A lysine on one of the target's loops stands out in this site, because three side chains of the starting antibody converge on it. The target is a bacterial DUF4377 domain-containing protein, and the binder is an antibody Fv. Every structure and binding outcome described here comes from computation, with nothing measured.

Target sequence: MKYLALLALLSSSAFAGGIDSDCTLNGKKLYGKVQVVTSFADFKVEEVHSFPDLKVEKKSSFADDCGEWEFVDSFPDFTIEYVTSFPDFKVEFVSSFPGLP

Starting antibody: VH: QVQLQESGPGLVKPSQTLSLTCSFSGFSLTEAYMGVGWIRQPSGKGLEWLAHIDWEDEKTYNPSLKSRLTISKDTSKNQVSLKITSVTAADTAVYFCARLDLVFARFDDWGQGTLVTVSS VL: DIQMTQSTSSLSASVGDRVTITCRASQDVDKKLSWYQQKPGKAVKLLIYYALLLASGVPSRFSGSGSGTDYTLTISSLQQEDFATYFCLQMNSNPRTFGQGTKLEIK

Numbering runs sequentially along each chain. The lysine is target Lys58, which forms a salt bridge with heavy-chain Asp101 and lies against heavy-chain Tyr33 and Val103. The light chain covers neighbouring strands and loops. Each mutant is built on the working design, the best so far, and compared with it.

## Mutant 1

Engineered into the starting antibody, heavy-chain Ala105Pro + light-chain Asp30Ser is predicted to loosen binding. Light-chain Asp30 hydrogen-bonds to target Thr38, while heavy-chain Ala105 has no steady contact. The mutant yields no reliable model of the complex. Serine may fall short of the threonine, or proline may distort CDR-H3. Neither substitution is kept.

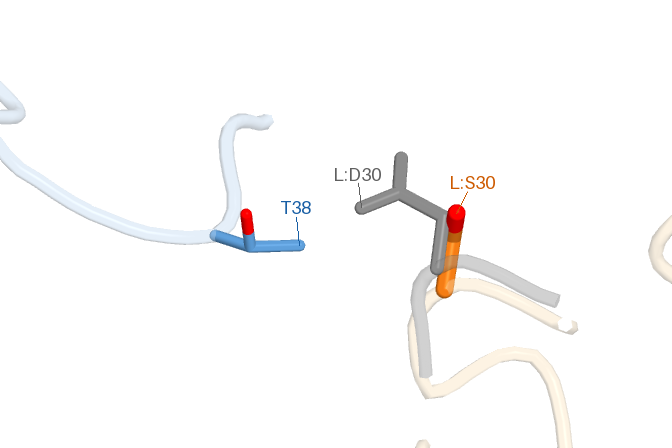
Light-chain Asp30Ser beside target Thr38, with the old side chain gray, the new one orange and target residues blue. Dashes in these pictures mark polar contacts in a single prediction; the text goes by what most predictions agree on, which may be fewer bonds.

## Mutant 2

The heavy-chain Tyr33Asp + light-chain Tyr50Phe mutant is expected to bind far less avidly than the working design. Heavy-chain Tyr33 rests on target Lys58, Lys59 and Phe71 and hydrogen-bonds to the backbone of the last two; light-chain Tyr50 touches target Val36. The mutant's placement is uncertain. Aspartate lacks tyrosine's reach and ring, though the light-chain hydroxyl may also be missed.

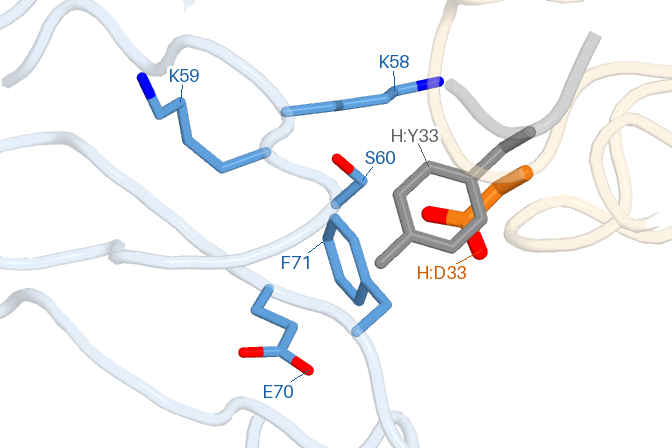
Heavy-chain Tyr33Asp among target Lys58, Lys59, Ser60, Glu70 and Phe71.

## Mutant 3

With heavy-chain Val103Thr + light-chain Asp30Glu + light-chain Ser56Met, predicted affinity rises. Threonine, shaped much like valine, keeps the contacts with target Lys58 and Phe71 and adds a hydrogen bond to the lysine. Methionine lies against target His49, as serine did, while glutamate loses the hydrogen bond to target Thr38 and only grazes it. The new bond is a plausible source of the gain, but is not tested alone. All three substitutions enter the working design.

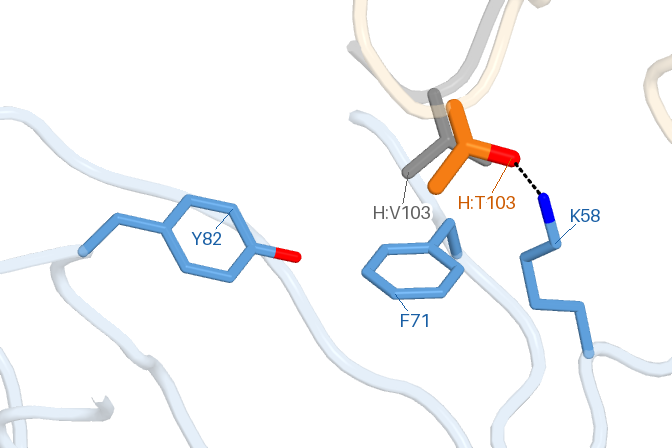
Heavy-chain Val103Thr with target Lys58, Phe71 and Tyr82.

## Mutant 4

Introduced alone, heavy-chain Phe104Met preserves predicted binding. Methionine takes over the ring's contacts with target Tyr82 and Phe93, suggesting that a flexible nonpolar chain suffices. Elsewhere, heavy-chain Arg106 gains a salt bridge to target Glu47, and light-chain Leu52 and Leu53 reach target Val83. These additions bring no clear benefit, and the working design is unchanged.

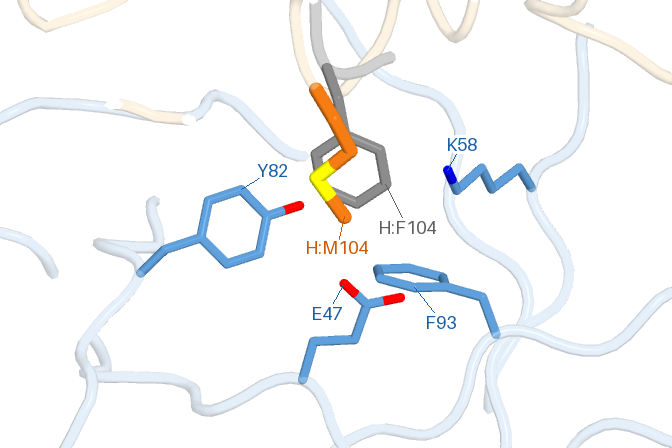
Heavy-chain Phe104Met with target Glu47, Lys58, Tyr82 and Phe93.

## Mutant 5

The heavy-chain Tyr33Phe mutant is predicted to bind much more weakly than the working design, and cannot be placed confidently on the target. Only a hydroxyl has been removed. The inference is that this group supplies the hydrogen bonds to the backbone of target Lys59 and Phe71, and that the ring alone cannot hold the position. Tyrosine stays.

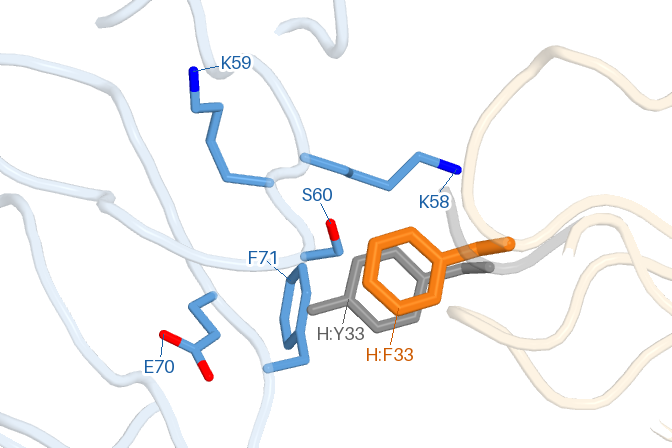
Heavy-chain Tyr33Phe among target Lys58, Lys59, Ser60, Glu70 and Phe71.

## Mutant 6

With heavy-chain Thr103Asp, computed affinity falls steeply, and no dependable pose emerges. A carboxylate might seem a natural partner for target Lys58, but that lysine already pairs with heavy-chain Asp101. The position also lies against target Phe71, where a charge may be costly to bury and threonine's methyl group may be missed. Threonine is retained.

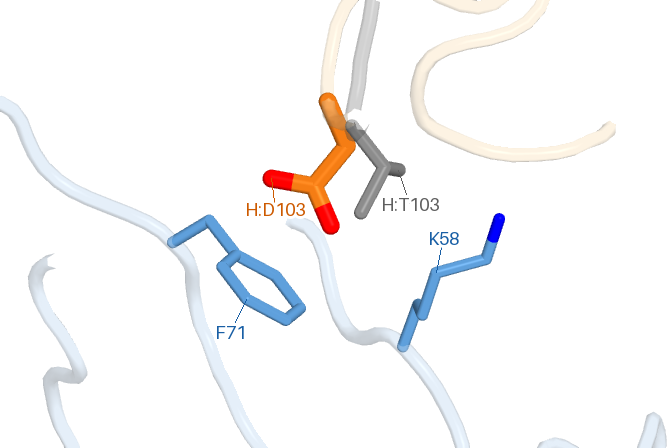
Heavy-chain Thr103Asp, overlaid on the earlier design's pose, with target Lys58 and Phe71.

## Mutant 7

Built into the working design, light-chain Glu30Thr + Leu53Glu is predicted to loosen binding greatly. Light-chain Glu30 only brushes target Thr38, whereas light-chain Leu53 sits on target Tyr82. The mutant has no convincing bound model. Putting a charge against that ring is the likelier cause, though the pair is not separated. Both are dropped.

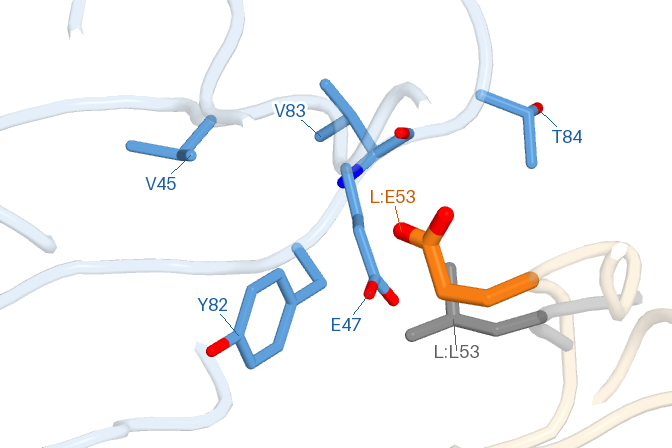
Light-chain Leu53Glu near target Val45, Glu47, Tyr82, Val83 and Thr84.

## Mutant 8

The heavy-chain Phe104Met + light-chain Ala55Pro mutant is predicted to bind more avidly than the working design. Methionine again covers target Tyr82 and Phe93, and proline just reaches target His49, where alanine had no steady contact. Because methionine alone was neutral, the gain points to proline or the combination. So faint a contact explains little; proline may instead stiffen CDR-L2. Both are carried forward.

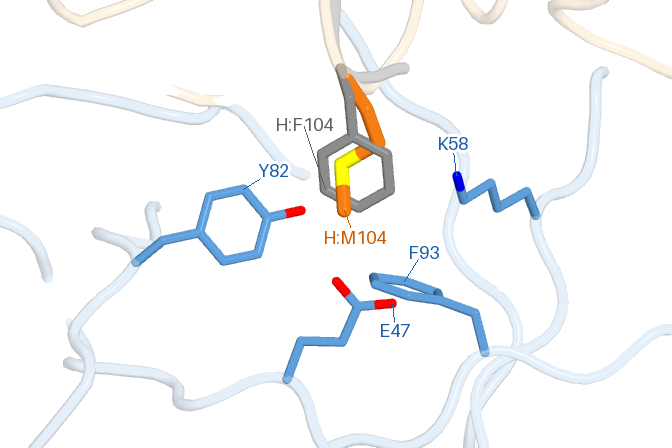
Heavy-chain Phe104Met with target Glu47, Lys58, Tyr82 and Phe93.

## Mutant 9

With heavy-chain Asp101Phe + light-chain Leu52Asn + light-chain Leu53Gly, predicted affinity drops sharply. Phenylalanine cannot maintain the salt bridge to target Lys58, and the leucines that covered target Tyr82, Val83 and Thr84 give way to a polar side chain and to none at all. The bound position becomes uncertain. Any of these losses could be responsible, and the mutant is set aside.

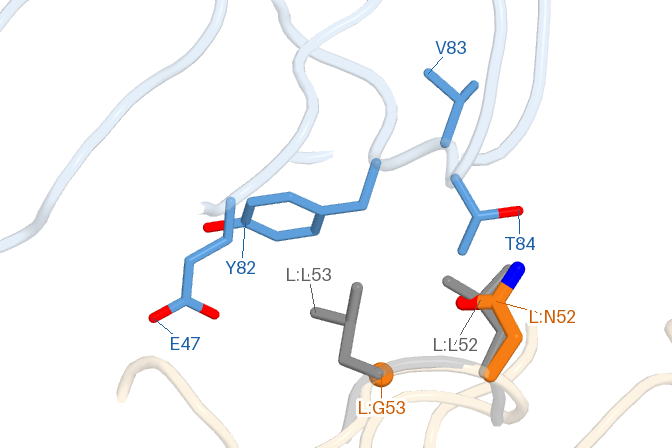
Light-chain Leu52Asn + Leu53Gly, overlaid on the earlier design's pose, with target Glu47, Tyr82, Val83 and Thr84.

## Mutant 10

Engineered into the working design, light-chain Tyr49Gly is predicted to tighten binding greatly. This framework tyrosine hydrogen-bonds to target Glu47, whereas glycine makes no steady contact. In exchange, light-chain Leu52 gains contact with target Tyr82, and light-chain Leu54 forms a backbone hydrogen bond with target His49. Removing the bulky ring probably lets CDR-L2 settle more closely, which outweighs the lost bond. Glycine is adopted.

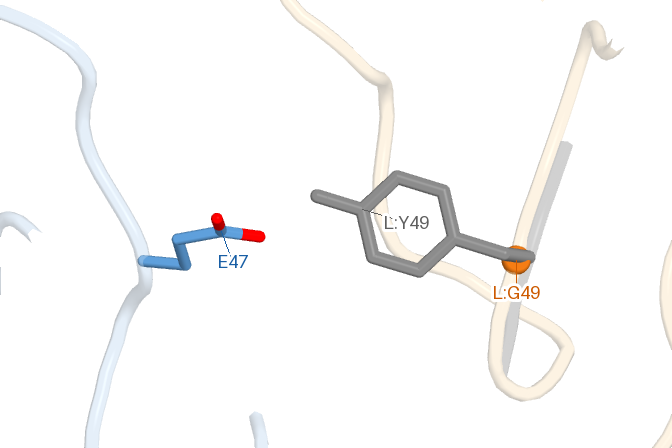
Light-chain Tyr49Gly beside target Glu47.

## Mutant 11

The heavy-chain Tyr33Thr + light-chain Met56Leu mutant is expected to bind far less avidly than the working design. Leucine keeps methionine's packing and backbone hydrogen bond with target His49. Threonine touches only target Lys58, losing all contact with target Lys59 and Phe71. The damage therefore probably lies in the heavy chain, where a hydroxyl on a short side chain cannot span the distance. Neither is kept.

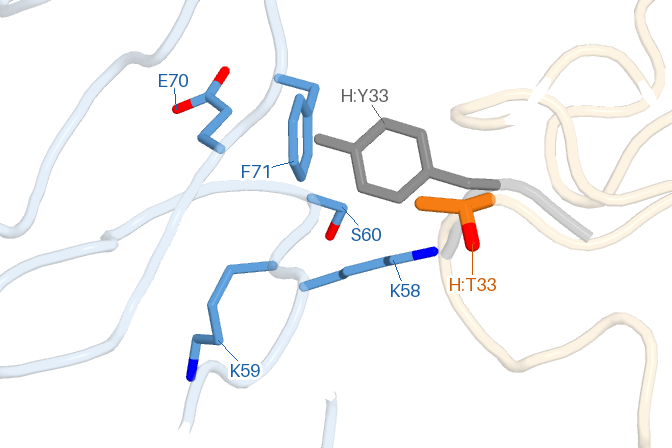
Heavy-chain Tyr33Thr among target Lys58, Lys59, Ser60, Glu70 and Phe71.

## Mutant 12

With light-chain Leu52Glu, modelled affinity falls a long way. Leucine spans target Tyr82, Val83 and Thr84; glutamate retains only the threonine, and light-chain Lys31 also loses its contact with target Thr38. A carboxylate appears ill suited to this largely nonpolar patch, so leucine remains.

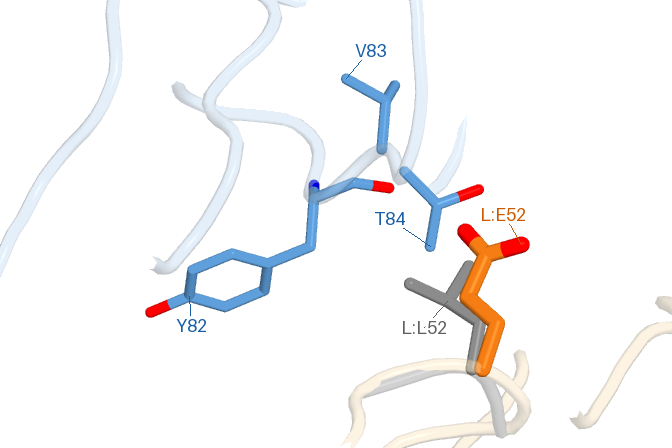
Light-chain Leu52Glu with target Tyr82, Val83 and Thr84.

## Mutant 13

Introduced together, light-chain Leu52Gln + Leu53Val + Met56Gln are predicted to weaken binding severely. Light-chain Val53 still touches target Tyr82, and light-chain Gln56 keeps the contacts with target His49. Light-chain Gln52 retains target Thr84 and hydrogen-bonds to the backbone of target Tyr82, but no longer packs against that residue or Val83. The echo of the glutamate mutant suggests that lost nonpolar contact matters more than charge, although the other substitutions may contribute. All are discarded.

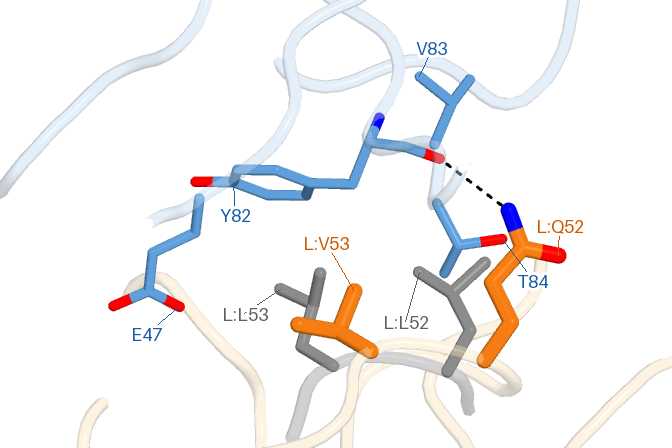
Light-chain Leu52Gln + Leu53Val with target Glu47, Tyr82, Val83 and Thr84.

## Mutant 14

The heavy-chain Tyr33Arg + heavy-chain Thr103Leu + light-chain Pro55Leu mutant is predicted to bind much less avidly, and gives no trustworthy pose. Arginine brings positive charge toward target Lys58 and Lys59 in place of tyrosine's ring and hydroxyl. Heavy-chain Leu103 cannot hydrogen-bond to Lys58 through its side chain, and the proline near target His49 is gone. The individual costs are unknown, and the working design stands.

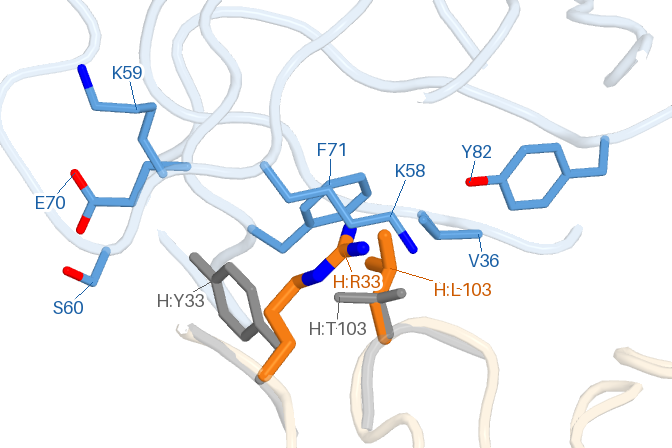
Heavy-chain Tyr33Arg + Thr103Leu, overlaid on the earlier design's pose, with target residues including Lys58, Lys59 and Phe71.

## Mutant 15

With heavy-chain Asp101Glu + heavy-chain Thr103Leu + light-chain Tyr50Glu, predicted affinity falls steeply. Both polar partners of target Lys58 are altered, one lengthened and the other made nonpolar. Light-chain Tyr50, which by now lies on target Val36 and Tyr82, becomes charged. Without a reliable model of this complex the cause stays open, and none is retained.

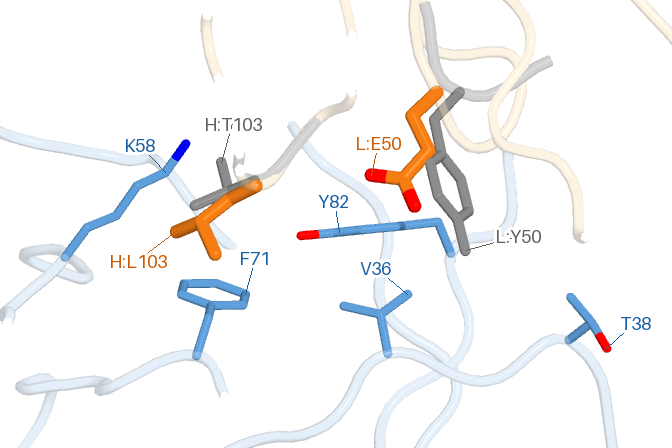
Heavy-chain Thr103Leu + light-chain Tyr50Glu, overlaid on the earlier design's pose, with target Val36, Thr38, Lys58, Phe71 and Tyr82.

## What the target asks of a binder

The best design overall is mutant 10, which carries heavy-chain Val103Thr + Phe104Met and light-chain Asp30Glu + Tyr49Gly + Ala55Pro + Ser56Met. Its interface is modelled with confidence, and it is predicted to bind far better than the starting antibody.

Final antibody: VH: QVQLQESGPGLVKPSQTLSLTCSFSGFSLTEAYMGVGWIRQPSGKGLEWLAHIDWEDEKTYNPSLKSRLTISKDTSKNQVSLKITSVTAADTAVYFCARLDLTMARFDDWGQGTLVTVSS VL: DIQMTQSTSSLSASVGDRVTITCRASQDVEKKLSWYQQKPGKAVKLLIGYALLLPMGVPSRFSGSGSGTDYTLTISSLQQEDFATYFCLQMNSNPRTFGQGTKLEIK

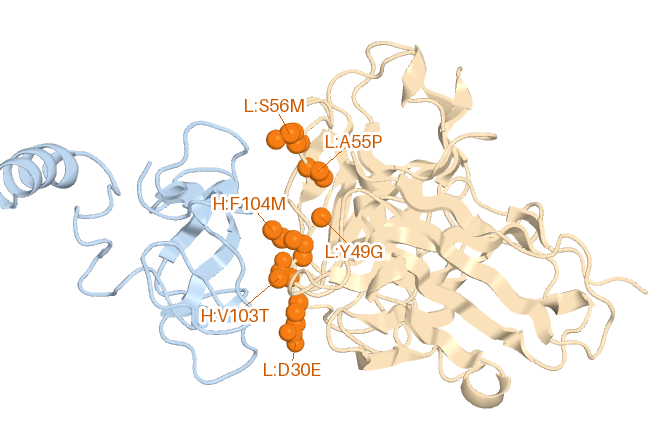
The final complex, with the target pale blue, the binder pale orange and side chains that differ from the start as orange spheres.

Around target Lys58, Lys59 and Phe71, the predictions favor tyrosine at heavy-chain 33, for both its reach and its hydroxyl, and a small, uncharged, branched residue such as threonine at heavy-chain 103. Heavy-chain Asp101 supplies the salt bridge, though it is never varied alone.

Around target Tyr82, they favor nonpolar cover: methionine or phenylalanine at heavy-chain 104, leucine at light-chain 52 and, less certainly, light-chain Leu53 and Tyr50. Glycine at light-chain 49 appears to let CDR-L2 bond to target His49 through the backbone, with light-chain Pro55 and Met56 alongside.

The predictions argue against replacing heavy-chain Tyr33, adding an acid at heavy-chain 103, putting polar side chains on the patch around target Tyr82, or keeping a bulky tyrosine at light-chain 49 for the sake of one hydrogen bond.